The binding site on this DUF2630 family protein from Amycolatopsis poses a problem of mixed chemistry. Its helices expose leucines and a methionine among acidic residues and arginines, so a binder has to cover greasy surface while accommodating charges of both signs.

Target sequence: MGPTSRAITDRLATLLDEEHDLRTRALHHGGGLSDTEQARLRKLEDELDAVMRLLEQRRALSVFDDNDGAAPADEN

Starting antibody Fv: VH: QVQLQESGPGLVKPSQTLSLTCSFSGFSLDTRLYGVGWIRQPSGKGLEWLAHIYSGDFKSYNPSLKSRLTISKDTSKNQVSLKITSVTAADTAVYFCARIDITGAAFDSWGQGTLVTVSS VL: DIQMTQSTSSLSASVGDRVTITCRASQSIDNELNWYQQKPGKAVKLLIYWASNLQSGVPSRFSGSGSGTDYTLTISSLQQEDFATYFCQQGYALPLTFGQGTKLEIK

The two are predicted to dock like this:
Amino acid sequence: MGPTSRAITDRLATLLDEEHDLRTRALHHGGGLSDTEQARLRKLEDELDAVMRLLEQRRALSVFDDNDGAAPADEN
Amino acid sequence: QVQLQESGPGLVKPSQTLSLTCSFSGFSLDTRLYGVGWIRQPSGKGLEWLAHIYSGDFKSYNPSLKSRLTISKDTSKNQVSLKITSVTAADTAVYFCARIDITGAAFDSWGQGTLVTVSS
Amino acid sequence: DIQMTQSTSSLSASVGDRVTITCRASQSIDNELNWYQQKPGKAVKLLIYWASNLQSGVPSRFSGSGSGTDYTLTISSLQQEDFATYFCQQGYALPLTFGQGTKLEIK
């Protein structure tokens, strides 16, 4: 059994707070992002995509649902 | 302020393809948390989720209709479209589009709905 | 598929009453439970998300509670504008599913 929806959404919230902070600094403070901050933003975008996919995959697979007559999910 | 509006044909003949468009404002599908989903309600019946699409083309379909549904987006126009092929009278319903938030899979802003009737 | 059951299809109450509407999931949904209000001719409105969080702009007389399979929506002092149909919806698993609704009517 993978991580709970609560655990995944808590991780999303943390990552989104960081993304918001970085993007706000780039827009409102002048000077732009440093090379380190730009690298972090790119990594952060990849992490967010991965966590969003994990959440939707967990919902789609329904590991707790023993469908007795339902066709198996083949693709989304 | 977030607004969504459904547009559809009103009347569709059996066996044809039903095409619906959701036009929205006050948010963008570039925003990672949000997507757009479609929900329908046959007269006197409950709500049935059909499909949704998030930023990055993450799509999900109700398995009971999966072979007949196609959801797509046009981010530059702030539009999401749904097609349902091979319609029957069972597809007669009010169709809603709504913004979905991925964290709780909650539909936090809804359109007014558009009635689609499948009739000969 | 997770079946959502609202055991009461219709409920009569008076303005000022405390009203409780229940919703049961066919399996545990880890508090991923949302509540909606539907009135004829109006857009459906989200009231509660994650079982107990009040959506922005929703009056504080609305509250949600529960865990596991059993969830409730409470209206602490019913107002004239609260007469509507209320739906629960689980966000835990696809397909996303709704209860059949509870219609709240004037007594």

The prefixes H: and L: mark the binder's heavy and light chains, target residues carry no prefix, and numbering is sequential along each chain. All structures and changes in binding described here were computed, and none was measured. Each variant was compared with the baseline, meaning the best design up to that point.

The first variant carried H:F58L in CDR-H2, where the phenylalanine had rested against M52. Predicted affinity rose, and the swap entered the baseline. The leucine kept M52 and also reached R53 and E56, while H:H52, H:Y54 and H:I102 gained packing along the same helix. A smaller, branched side chain probably let the neighboring residues settle closer.

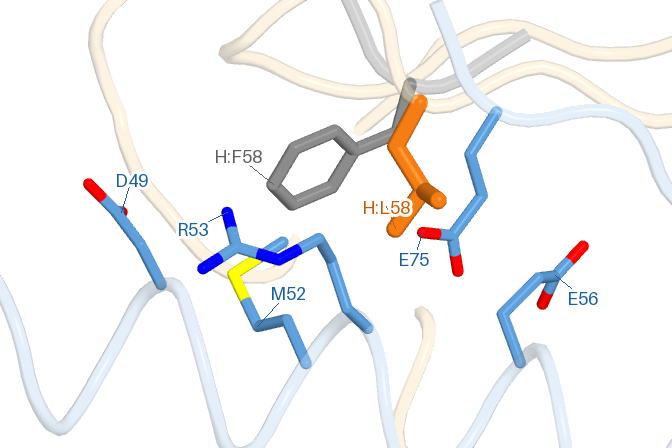
H:F58L near M52, R53 and E56, with the old side chain in gray, the new one in orange and target residues in blue. Throughout, dashed lines are the polar contacts of just the one model drawn; a bond that most other predictions lack is treated as absent in the text.

Next, H:L33R in CDR-H1 was paired with H:T103L in CDR-H3. The old leucine had touched L12 and L16, and the threonine had touched T9 while its backbone hydrogen-bonded to R59. The pair raised predicted affinity and was carried forward. In a shifted pose, H:R33 retained L16, and H:L103 spread across T9, L12, A13 and L16, giving up the backbone bond. Better coverage of this nonpolar patch is a plausible cause, although neither swap was tested alone.

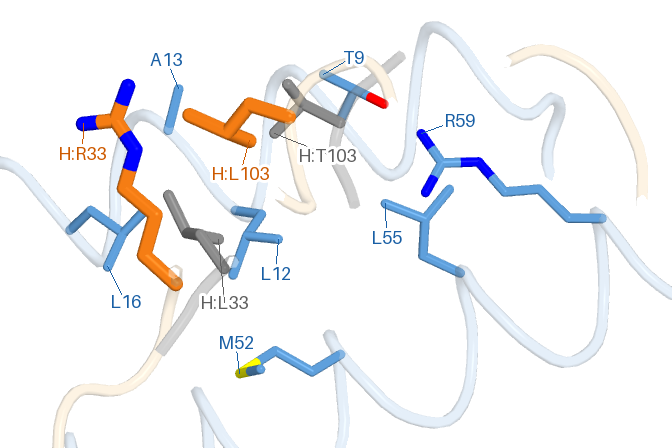
H:T103L and H:L33R beside T9, L12, A13 and L16.

H:R33I and H:L103I revisited the residues covering that patch, together with L:Q27F at a CDR-L1 position with no lasting contact. Predicted affinity fell, so the baseline stood. H:I33 still met L16 and L:F27 found F64, but H:I103 held only T9 and a backbone bond to R59. Isoleucine branches closer to the backbone than leucine, which may have kept it from reaching across the patch.

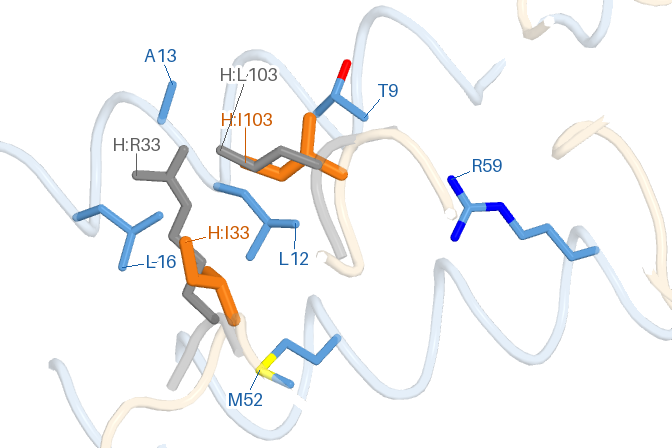
H:L103I and H:R33I with T9, L12, A13, L16 and R59.

Another variant combined H:G104R, at a CDR-H3 glycine that grazed R59, with L:W50A, at a CDR-L2 tryptophan lying against T9. Predicted affinity hardly moved, and neither swap was kept. The arginine stayed at the fringe of R59, the alanine lost T9, and L:E32 lost its bonds to S5 and R59. Those light-chain contacts may have contributed little, or a new contact between L:Q27 and F64 may have compensated.

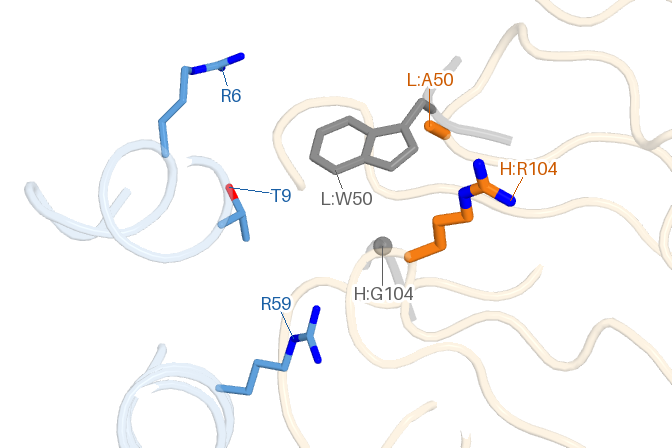
L:W50A and H:G104R near R6, T9 and R59.

H:G56R in CDR-H2 came with H:G104S and H:F107L in CDR-H3. Of the old residues, only H:G104 had even a marginal contact, with R59. The result was level with the baseline in predicted affinity and was set aside. H:R56 formed a salt bridge with D49, but H:R32 stopped packing on that aspartate and H:I102 lost L55. The new pairing may simply have traded one interaction for others.

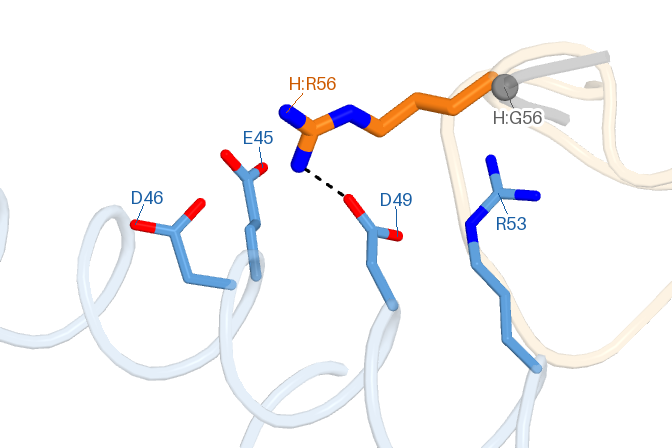
H:G56R among E45, D46, D49 and R53.

L:Q27M was tested alone, replacing the CDR-L1 glutamine that had no steady partner. It made no appreciable difference to predicted affinity and was not retained. The methionine lay against V63, a contact probably too peripheral to matter.

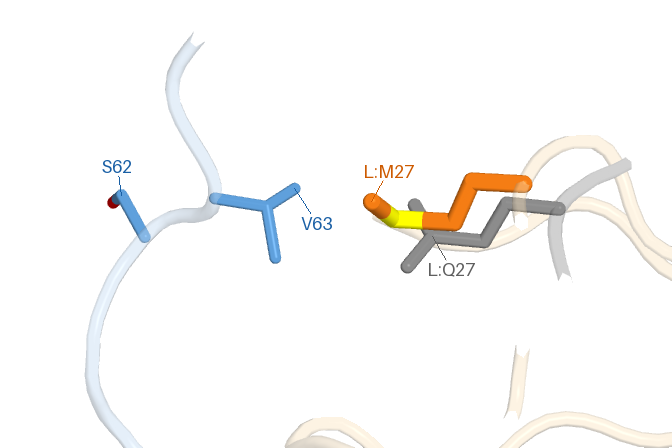
L:Q27M next to S62 and V63.

H:Y61H changed a CDR-H2 residue without a stable contact, while L:D30E lengthened a CDR-L1 aspartate that held R6 through a salt bridge and a backbone hydrogen bond. Predicted affinity held steady, leaving the baseline in place. The histidine remained unengaged, and the glutamate only brushed S5 and R6. Exposed salt bridges compete with water, which could explain why this one was dispensable.

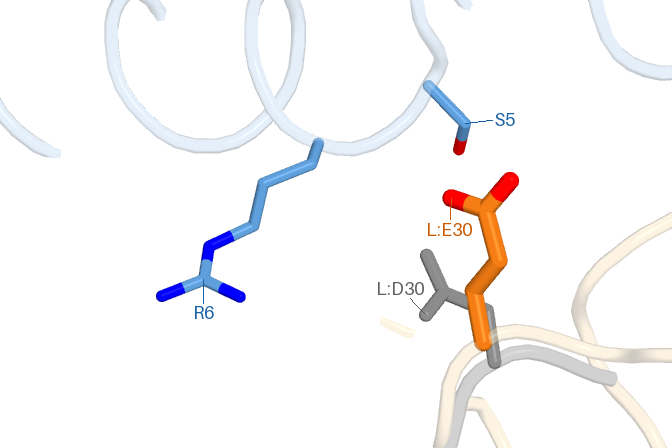
L:D30E alongside S5 and R6.

In CDR-H2, H:S55V replaced a serine at the edge of D49 and M52. There was little change in predicted affinity, and the serine stayed. Valine did pack against M52, but several binder residues already covered that methionine, perhaps leaving little to gain.

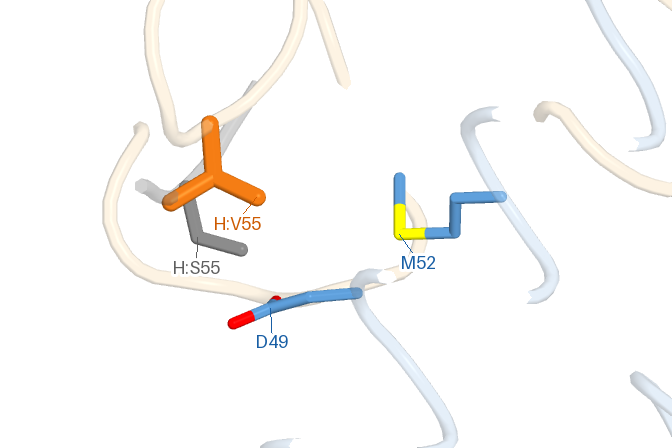
H:S55V near D49 and M52.

L:Y92F and L:L94H altered CDR-L3. The tyrosine had skimmed S5 and R59, and the leucine had packed against R59 and A60, with a main-chain hydrogen bond to R59. Predicted affinity was about the same, and the pair was dropped. L:F92 leaned on S5, while L:H94 reproduced the leucine's contacts, suggesting some freedom in side-chain shape there.

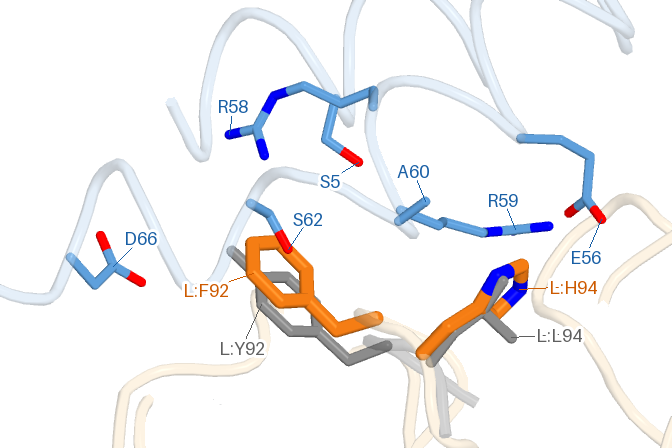
L:L94H and L:Y92F with S5, R58, R59 and A60.

H:Y61W, at the unengaged CDR-H2 tyrosine, was joined by H:L103P, at the leucine spanning T9, L12, A13 and L16. Predicted affinity fell sharply, and the variant was rejected. The tryptophan just reached A71. Proline made a backbone bond to R59 but kept only L12 from the patch, and neighboring H:I102 lost L55. Lost nonpolar coverage and a constrained loop are the likely causes, in line with the earlier isoleucine variant.

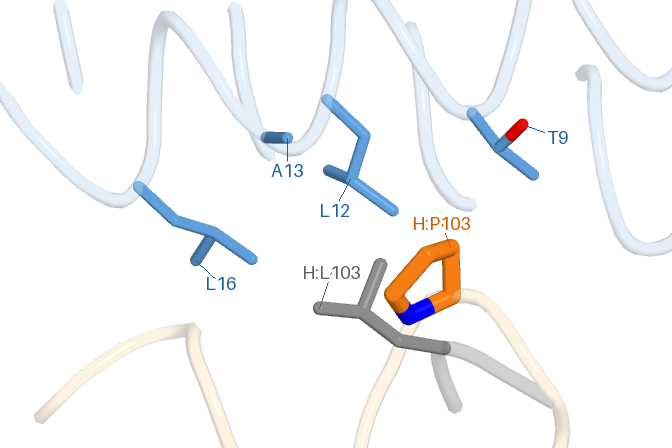
H:L103P facing T9, L12, A13 and L16.

H:R32K, H:Y54V and H:A105I changed all three heavy-chain loops. The arginine had formed salt bridges with E45 and D49 and lain along L48 and M52, close to the like charge of R23. The tyrosine had covered M52 and E56, and the alanine had grazed R59. A large fall in predicted affinity followed, and the baseline was kept. The variant could not be placed reliably on the target, so no contacts explain the loss or single out a swap.

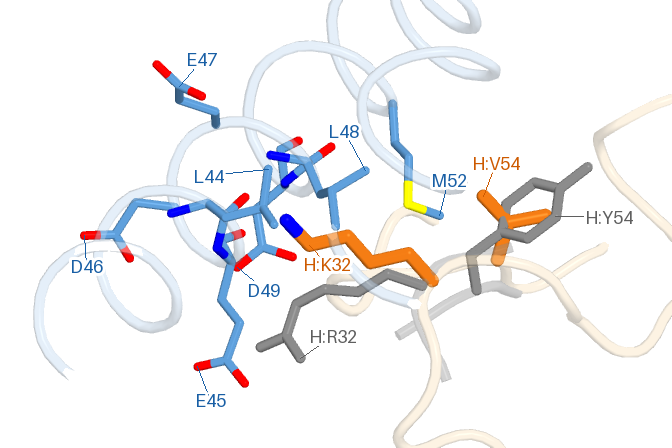
H:R32K and H:Y54V laid onto the earlier design's pose, near E45, L48, D49 and M52.

L:A93D put an acid in CDR-L3, where alanine had made glancing contact with R59 and S62. Predicted affinity stayed level, and the swap was not adopted. The aspartate gained a salt bridge with R58 and a hydrogen bond to S62, but the cost of stripping water from its charge may have cancelled the benefit.

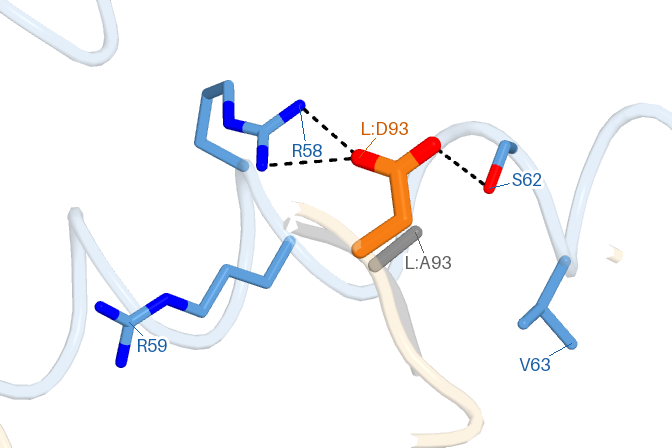
L:A93D beside R58, R59 and S62.

L:A93S changed the same alanine, this time with L:L94I at the leucine resting on R59 and A60. This too left predicted affinity essentially unchanged and was passed over. The serine hydrogen-bonded to the backbone of R59, and the isoleucine preserved both the packing and the main-chain bond. The loop apparently held the target much as before.

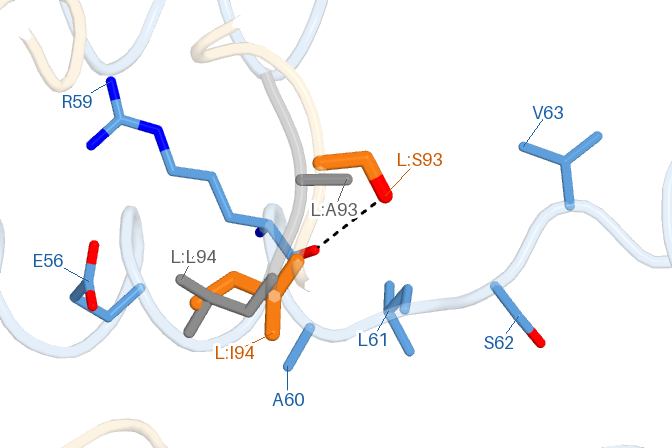
L:L94I and L:A93S around R59, A60 and S62.

H:H52K, H:A105Y and L:L94S were tried together. The CDR-H2 histidine had hydrogen-bonded to E56, the alanine had scarcely met R59, and the leucine had covered R59 and A60. Predicted affinity fell steeply, and none was kept. H:K52 formed a salt bridge with E56, and H:Y105 bonded to E56 and pressed on R59. However, H:Y54 and H:S60 lost their hold on E56, and L:S94 retained only its main-chain bond. Crowding around E56, lost packing at A60, or both could account for the result.

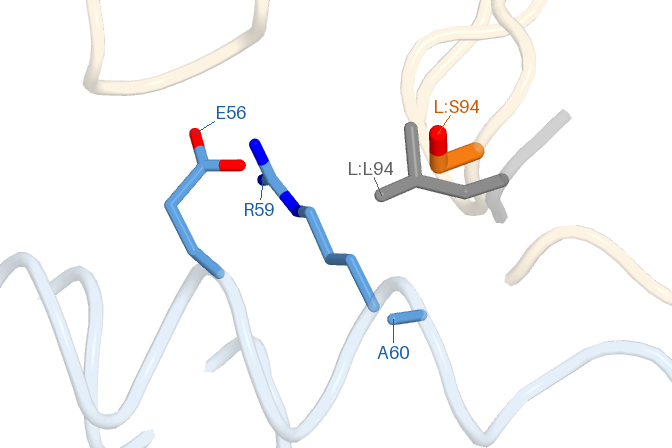
L:L94S near E56, R59 and A60.

H:A105G removed the methyl group from the CDR-H3 alanine bordering R59. With predicted affinity about even, the alanine remained in the baseline. Glycine was just as loosely engaged, so the methyl probably added little.

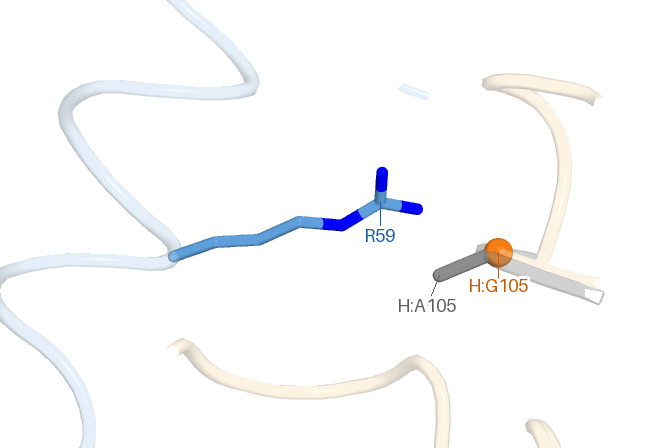
H:A105G next to R59.

A further variant combined H:R32K, H:Y61F and H:G104S. The arginine had bridged E45 and D49 while sitting near R23, the tyrosine had lacked a steady partner, and the glycine had brushed R59. Predicted affinity rose, making this the baseline. H:K32 kept the D49 salt bridge and the packing on E45, L48 and M52, and added packing and a backbone hydrogen bond with E19. H:D30 and H:T31 now engaged R23, while the other two swapped residues gained no contacts. Lysine may have eased repulsion from R23, though it was not tested alone. Its presence here suggests that the earlier steep fall with H:R32K involved H:Y54V or H:A105I.

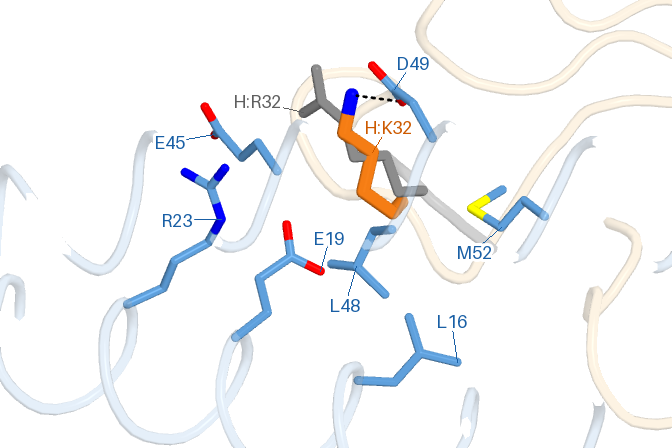
H:R32K amid E19, R23, E45, L48, D49 and M52.

That variant was the best overall, with predicted affinity far above that of the start. It carried H:R32K, H:L33R, H:F58L, H:Y61F, H:T103L and H:G104S, with the light chain unchanged.

Final sequence: VH: QVQLQESGPGLVKPSQTLSLTCSFSGFSLDTKRYGVGWIRQPSGKGLEWLAHIYSGDLKSFNPSLKSRLTISKDTSKNQVSLKITSVTAADTAVYFCARIDILSAAFDSWGQGTLVTVSS VL: DIQMTQSTSSLSASVGDRVTITCRASQSIDNELNWYQQKPGKAVKLLIYWASNLQSGVPSRFSGSGSGTDYTLTISSLQQEDFATYFCQQGYALPLTFGQGTKLEIK

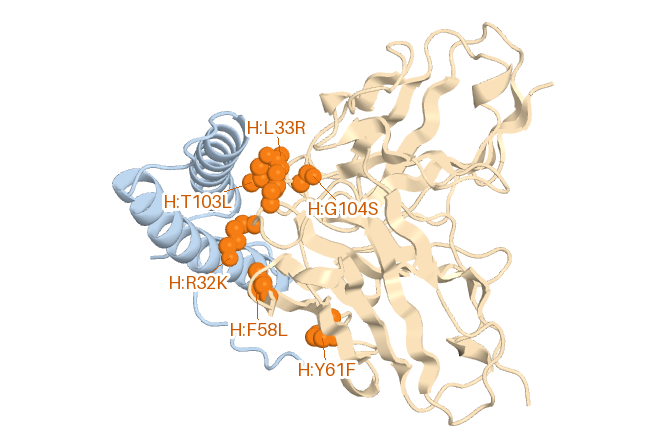
The whole final complex, with the target in pale blue, the binder in pale orange and side chains that differ from the start as orange spheres.

For this target, the predictions favored aliphatic side chains on the exposed helices: leucine at H:103 across T9, L12, A13 and L16, leucine at H:58 against M52, R53 and E56, and the retained H:I102 over L12, M52 and L55. Around that core, the best design placed a lysine at H:32 to pair with D49, kept H:Y54 on M52, and held E56 with hydrogen bonds from H:H52 and H:S60. Backbone groups from CDR-H3 and CDR-L3 held R59, and L:94 accepted leucine, isoleucine or histidine, each large enough to cover R59 and A60. Extra salt bridges and peripheral contacts brought no predicted gain. The changes to avoid, all seen only in combinations, were isoleucine or proline at H:103, bulk at H:105, lysine at H:52, and smaller side chains at H:54 or L:94.